Scientist: The target is the flagellar secretion chaperone FliS from Micrococcales: MSRAANQLAQYNRNAIQSATPTQLLTMLYDRLLLDLHRAEAAQTVGDWTKASEQLLHAQDIVAELQSSLDLTAWSGAEGLFALYAYVNSALINANVNRDIALTHECISHLEPLRATWHEAAGALPSPGAPTPNAGGWNVA

The starting design is a minibinder of 72 residues: NDDADGLSGSVIKRLKAAIKEIKDLNDKIKKADEEGDEEAKEEALEALEEIFEQTAKYGDWAKRARKLLLGQ

Predicted complex (target, then binder):
């Protein structure tokens, strides 16, 4: 088990409450992909109840991302909106039809975006980044 | 009906273009930082922050995001 996988799975309460809006976006994508991987694992072993729980939570995240998207100026917003609409429909079908291939496909579309958001967030100033031990929080 | 499934090619193309735009901004920030060009760095950071804002507006969605991360 990798240290990175543990960090993705274990955002603590303080990190979530202190997160900037940019950090919340990356955290939502991490949780979304965690939900989908958990759903895929549950589907693999036929635990359809657990798969449904994870897929429904993933759908809540996608719905929030879609409804919060501003379509006005950025050309990428239209592509994201279409992706979220597709993923929402695909996850419903993955759950109803017990279709692991749809879950896997959604992961394949969303993972590059998750990686892109993390790279971009790393380029932004983090709270307390220029002065460690400035009396701020110890978690990122 | 296999043709009805899957994300359309035009959406995939738009997504790849969006990803490239974000990566280009990240590269501009790195270059400006390496050259000590603080004005160019601030301009690229502002553009990148605007993209984040347009992908998930601050305010109400942040409260819902925290609920989704903390709750269930």
């Amino acid at each position: 088990m990798s240290r990175a996988a543990n960090q993705l799975a274990q955002y603590n309460r303080n990190a979530i409450q202190s997160a900037t809006p940019t950090q919340l976006l990356t955290m939502l994508y991490d949780r979304l992909l965690l939900d989908l991987h958990r759903a895929e694992a549950a589907q693999t072993v036929g635990d359809w109840t657990k798969a449904s729980e994870q897929l429904l939570h993933a759908q809540d995240i996608v719905a929030e991302l879609q409804s919060s998207l501003d379509l006005t100026a950025w050309s990428g917003a239209e592509g994201l909106f279409a992706l979220y609409a597709y993923v929402n429909s695909a996850l419903i079908n993955a759950n109803v039809n017990r279709d692991i291939a749809l879950t896997h496909e959604c992961i394949s579309h969303l993972e590059p975006l998750r990686a892109t958001w993390h790279e971009a967030a790393g380029a932004l100033p983090s709270p307390g980044a220029p002065t460690p031990n400035a009396g701020g929080w110890n978690v990122a | 009906n296999d043709d009805a499934d899957g994300l359309s090619g035009s959406v995939i193309k738009r997504l790849k273009a969006a990803i490239k735009e974000i990566k280009d901004l990240n590269d501009k920030i790195k270059k400006a930082d390496e050259e000590g060009d603080e004005e160019a760095k601030e301009e690229a950071l502002e553009a990148l922050e605007e993209i984040f804002e347009q992908t998930a507006k601050y305010g109400d969605w942040a409260k819902r995001a925290r609920k989704l991360l903390l709750g269930q």

Where does it sit?

Colleague: Its three helices and their loops cover a mostly helical surface. Helix 1 lies near target W74, L83 and T116, helix 2 near target W117 and L124, and helix 3 near target I16, L28 and E64. Every structure here is predicted, and every effect comes from a computed assessment of the interface, with nothing measured.

Scientist: What happens with T55H, in the binder loop after helix 2?

Colleague: Computed binding goes up sharply. Threonine rests against target L69, W74 and W117, whereas histidine keeps L69 and reaches L25 and L80. Binder W61 also gains contact with target P21 and a hydrogen bond to S68. The larger ring may fill the space among these leucines better. This becomes the running best.

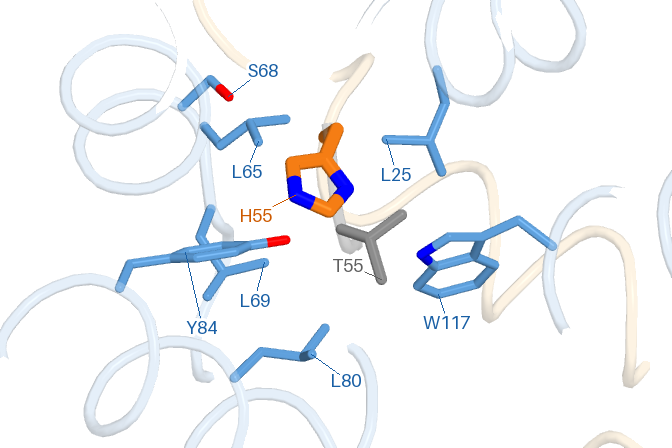
T55H is shown with the old side chain in gray, the new one in orange and target residues, including L25, L69, L80 and W117, in blue. Throughout, dashed lines are the polar contacts of just the one model drawn; the description keeps to bonds found in a majority of the models.

Scientist: How about E49K in helix 2 with L68V in helix 3?

Colleague: That pair ranks lower than the running best. Lysine touches target L124 just as glutamate does. Valine keeps the backbone hydrogen bond to target H57 and the contacts with D60, I61 and E64, but loses L28. Its shorter reach could be the cost, though the charge reversal may also matter.

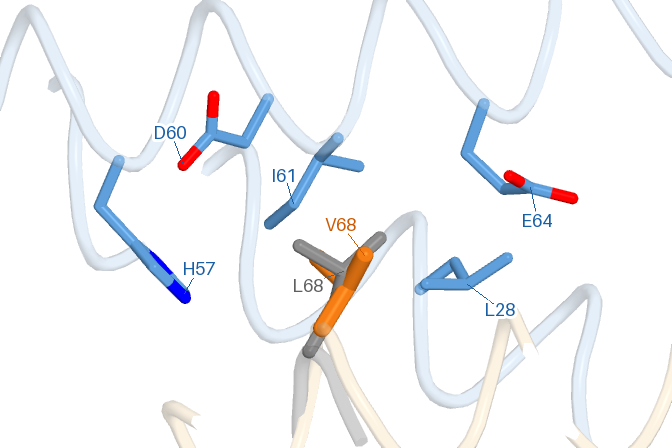
L68V appears beside target L28, H57, D60, I61 and E64.

Scientist: And L48A with L69Y, in those same two helices?

Colleague: The design scores far below the running best. Binder L48 lies against target A120 and L124, while alanine only grazes L124. Tyrosine keeps target I16, M27 and R31 but loses L28, as does neighbouring binder L68. Hydrophobic packing thins in two places, so neither change can take the blame alone.

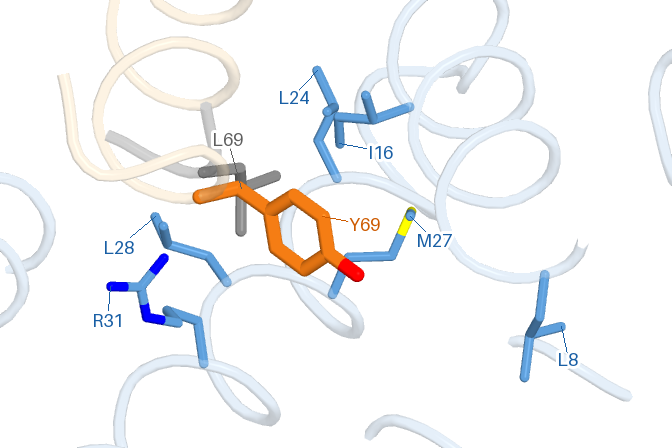
L69Y is drawn among target I16, M27, L28 and R31.

Scientist: What does Y58L, in the loop before helix 3, do alongside A65W within that helix?

Colleague: Computed binding drops steeply. Binder Y58 has no stable contact, and leucine merely brushes target S67, S68 and L69. Binder A65 fits against target L24 and L28; tryptophan adds L25, L65 and E64, with a hydrogen bond to the last. Meanwhile binder W61 loses target L28, E64 and its bond to S68. The new ring may crowd the existing one, but this trial doesn't separate the changes.

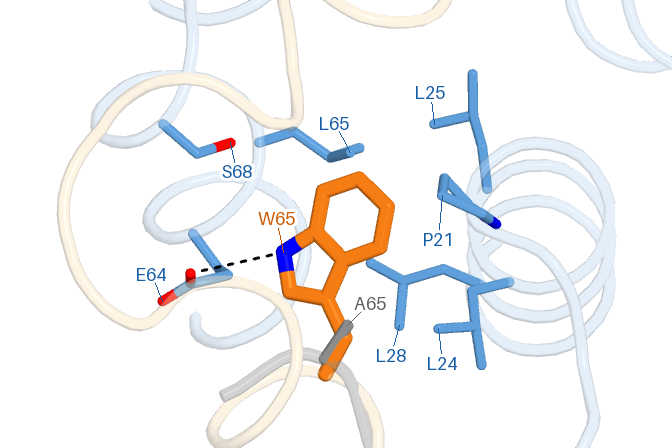
A65W is shown with target L24, L25, L28, E64 and L65.

Scientist: Suppose helix 3 takes both R64H and L69D.

Colleague: It is predicted to bind much more weakly. Histidine still touches target E64, but a hydrogen bond replaces arginine's salt bridge. Aspartate gives up leucine's packing against target I16, M27, L28 and R31, keeping only the backbone hydrogen bond to R31. Either loss could contribute.

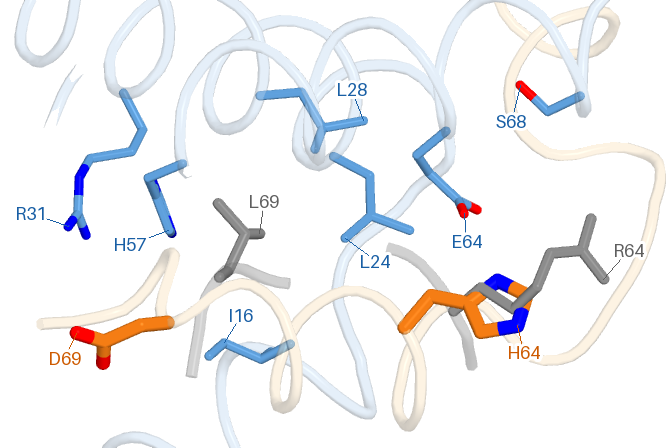
L69D and R64H appear with target I16, L28, R31 and E64.

Scientist: What about L69D alone?

Colleague: It ranks lower than the running best, though less severely than the pair. The same packing disappears, and binder A65 again loses target L24. A short, charged side chain seems poorly suited to this largely hydrophobic patch, even with target R31 nearby. The comparison suggests that R64H adds a penalty in the pair.

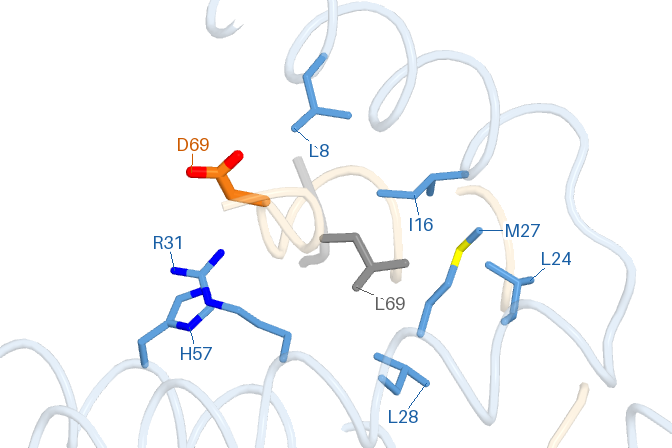
L69D is drawn beside target I16, M27, L28 and R31.

Scientist: How does F52D in helix 2 fare?

Colleague: Computed binding goes down a long way. Phenylalanine nestles among target T22, L25, W117, A120, A121 and L124. With aspartate, the binder cannot be placed reliably, so its contacts are unknown. Putting a charge where a large ring meets nonpolar residues is probably costly.

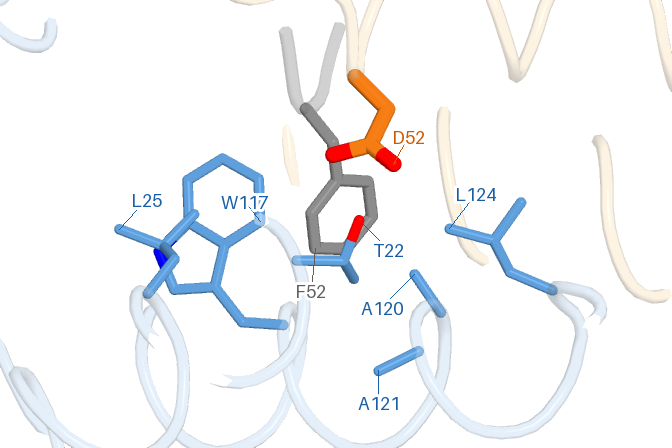
F52D is laid onto the earlier design's pose, near target L25, W117, A120 and L124.

Scientist: And L7M in the opening loop, together with W61L in helix 3?

Colleague: This trial ranks far lower. In the running best, binder L7 touches target L83, Y86 and H109, while binder W61 spans target P21, L24, L25, L28, E64 and S68. The variant has no dependable predicted arrangement. Losing the broad tryptophan ring is a plausible cause, but methionine may share responsibility.

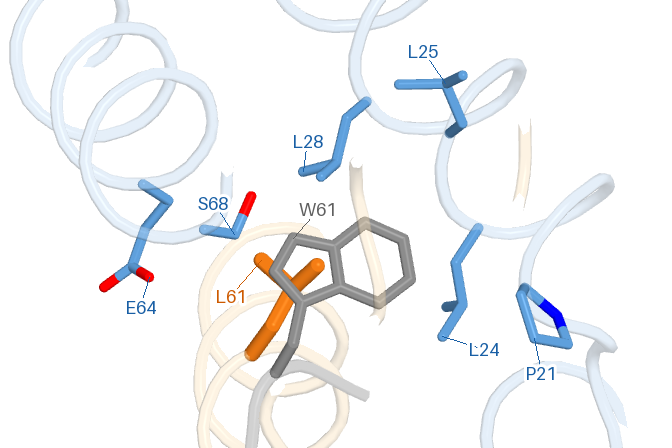
W61L is shown with target P21, L24, L25, L28, E64 and S68.

Scientist: Back in helix 2, what does F52R give?

Colleague: It scores well below the running best, another large drop. Arginine loses the ring's packing and instead hydrogen bonds to the backbone of target P125. The binder shifts, and even its distant L7 leaves target Y86 and H109. With both charges faring badly, the site appears to prefer a hydrophobic side chain.

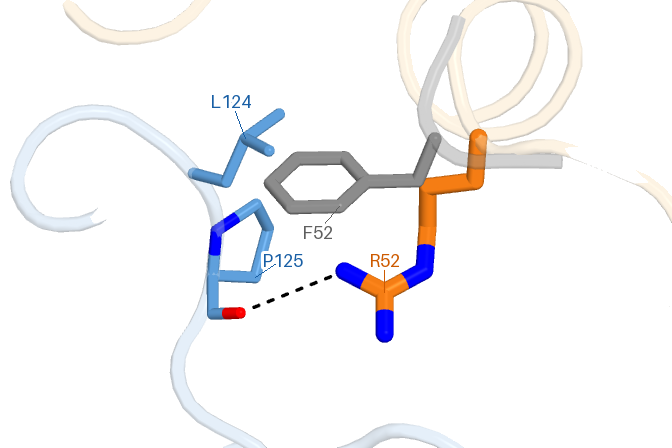
F52R appears near target L124 and P125, with the old binder laid onto the new pose.

Scientist: What about L45M, earlier in that helix?

Colleague: Computed binding is essentially unchanged. Leucine touches target L124, and methionine touches both L124 and P125. Either hydrophobic side chain seems adequate here, and the running best keeps leucine.

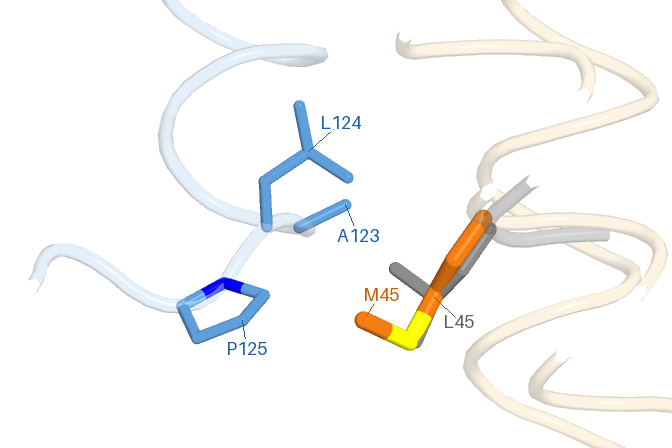
L45M is drawn beside target A123, L124 and P125.

Scientist: How do I12Q in helix 1 and A56S in the loop after helix 2 do together?

Colleague: The design is predicted to bind more tightly. Isoleucine has no consistent contact, and glutamine only skims target H109. Alanine and serine both just graze target P21. Elsewhere, binder E21 moves its hydrogen bond from target W74 to S75, while binder Q54 and H55 gain bonds to target W74 and S68, respectively. The changes' own contacts don't explain the gain, which may be indirect. Both join T55H in the running best.

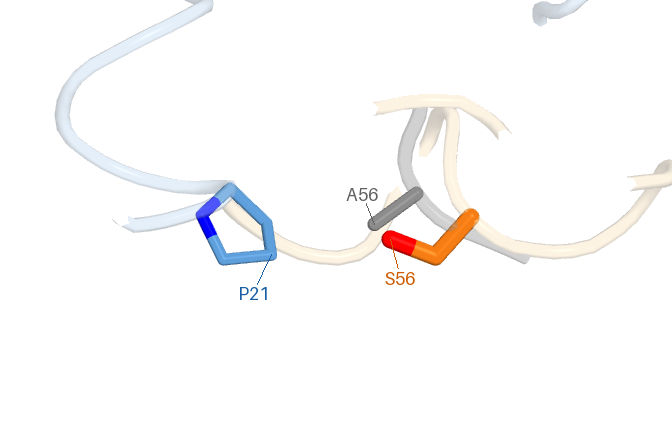
A56S is shown next to target P21.

Scientist: What follows from L15F in helix 1?

Colleague: Computed binding falls sharply. Leucine sits against target G79, L80 and L83, and phenylalanine trades L80 for H109. Binder L7 also loses target L83, and binder H55 its bond to target S68. The rigid ring may be too bulky to fit without disturbing its neighbours.

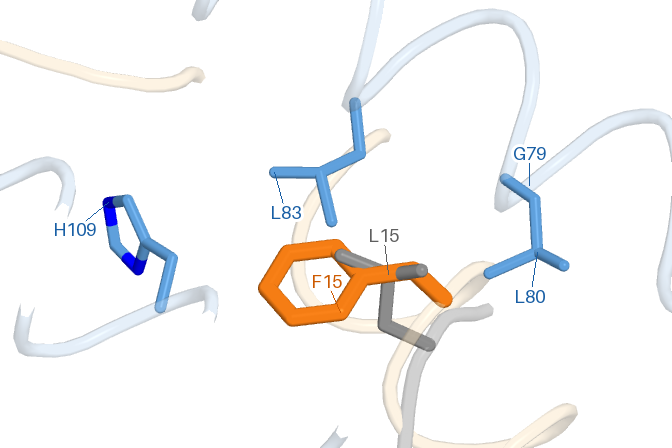
L15F appears among target G79, L80, L83 and H109.

Scientist: And N26T in helix 1 with W61I in helix 3?

Colleague: That scores below the running best. Threonine keeps asparagine's contact with target A120 and adds E119. Isoleucine retains only target S68, losing tryptophan's contacts with P21, L24, L28 and E64. That lost coverage is the likelier cause, although neither change is tested alone.

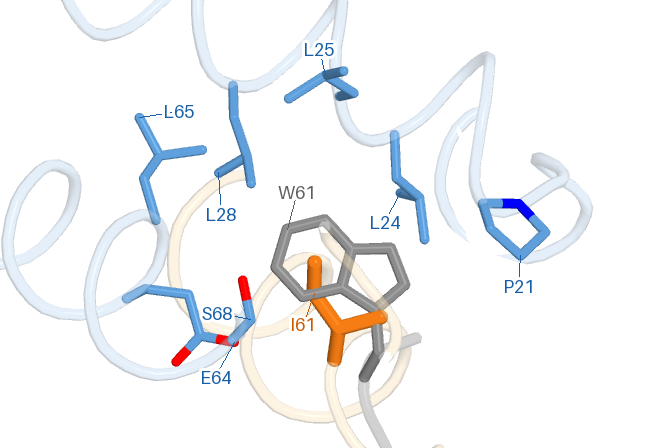
W61I is drawn with target P21, L24, L28, E64 and S68.

Scientist: What does E21D do in helix 1?

Colleague: It ranks about level with the running best. The shorter aspartate keeps the hydrogen bond to target S75 but no longer leans on W74, suggesting that this particular contact is dispensable. Glutamate stays.

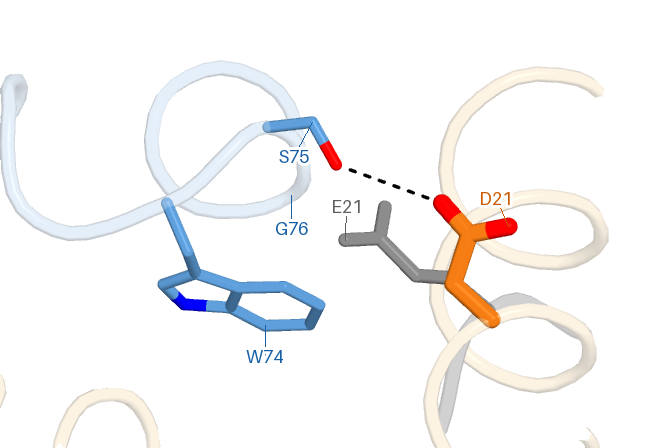
E21D is shown beside target W74, S75 and G76.

Scientist: How about A62M in helix 3?

Colleague: The variant is predicted to bind more weakly. Alanine scarcely reaches target L24, while methionine presses against P21 and L24. However, binder Q54 and H55 lose their hydrogen bonds to target W74 and S68. The added bulk may unsettle the neighbouring loop.

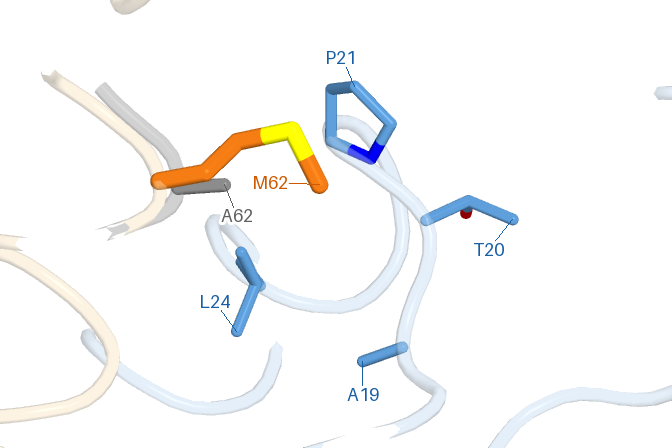
A62M appears with target A19, T20, P21 and L24.

Scientist: And R66Q, a turn farther along?

Colleague: Computed binding goes down. Arginine lies across target I16 and L24. Glutamine keeps I16 and hydrogen bonds to its backbone, but loses L24, and binder Q54 loses its bond to target W74. Arginine's long side chain may supply packing that the new bond cannot replace.

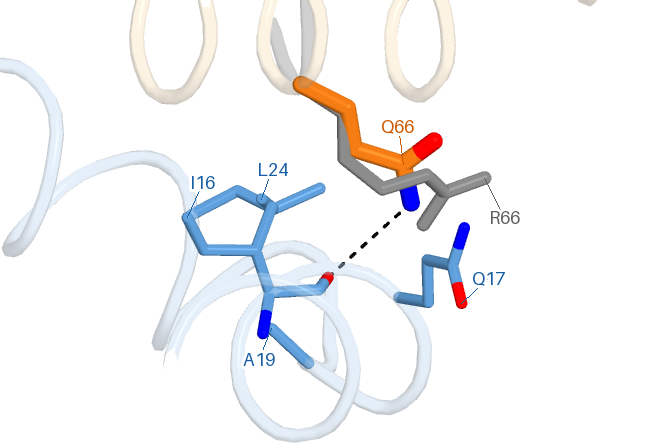
R66Q is drawn near target I16, Q17, A19 and L24.

Scientist: What happens with N26V in helix 1?

Colleague: It scores above the running best and is carried forward. Asparagine touches target A120, while valine meets both A120 and A123. A compact nonpolar side chain plausibly suits those two methyl groups better than an amide does.

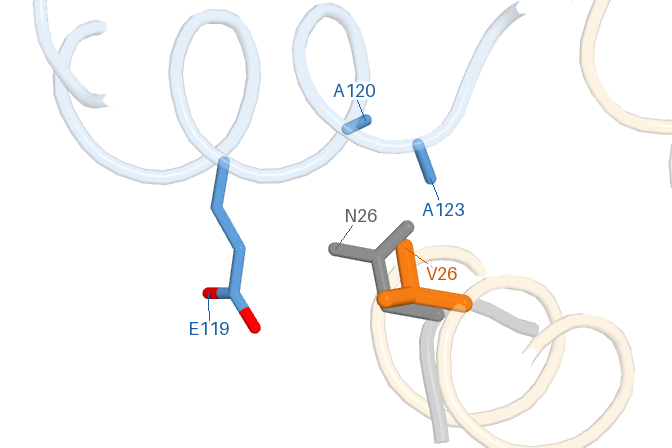
N26V is shown beside target E119, A120 and A123.

Scientist: Which design is best overall?

Colleague: The one carrying I12Q, N26V, T55H and A56S, which ranks far higher than the start and has a confidently predicted interface. Its sequence is: NDDADGLSGSVQKRLKAAIKEIKDLVDKIKKADEEGDEEAKEEALEALEEIFEQHSKYGDWAKRARKLLLGQ

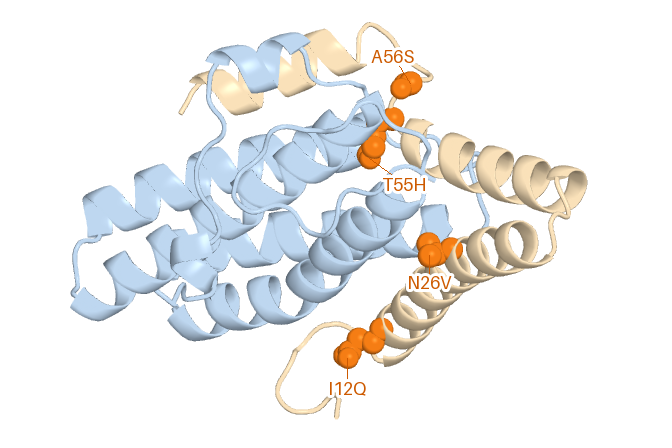
The whole final complex has the target in pale blue, the binder in pale orange and the side chains that differ from the start as orange spheres.

Scientist: So what does this target want from a binder?

Colleague: The predictions favor well-fitted hydrophobic side chains on all three helices. Single changes support binder F52 against target L25 and W117, binder L15 against target L80 and L83, binder L69 against target I16 and L28, and binder V26 beside target A120 and A123. They also favor histidine at binder position 55 and a long arginine at 66.

Paired changes suggest, less firmly, keeping binder L48, W61 and L68, the Q12 and S56 combination, and the salt bridge from binder R64 to target E64. Binder positions 21 and 45 tolerate the conservative changes tried. The predictions disfavor either charge at binder position 52, aspartate at 69, and extra bulk at 15, 62 and possibly 65, even where the larger side chain touches more of the target.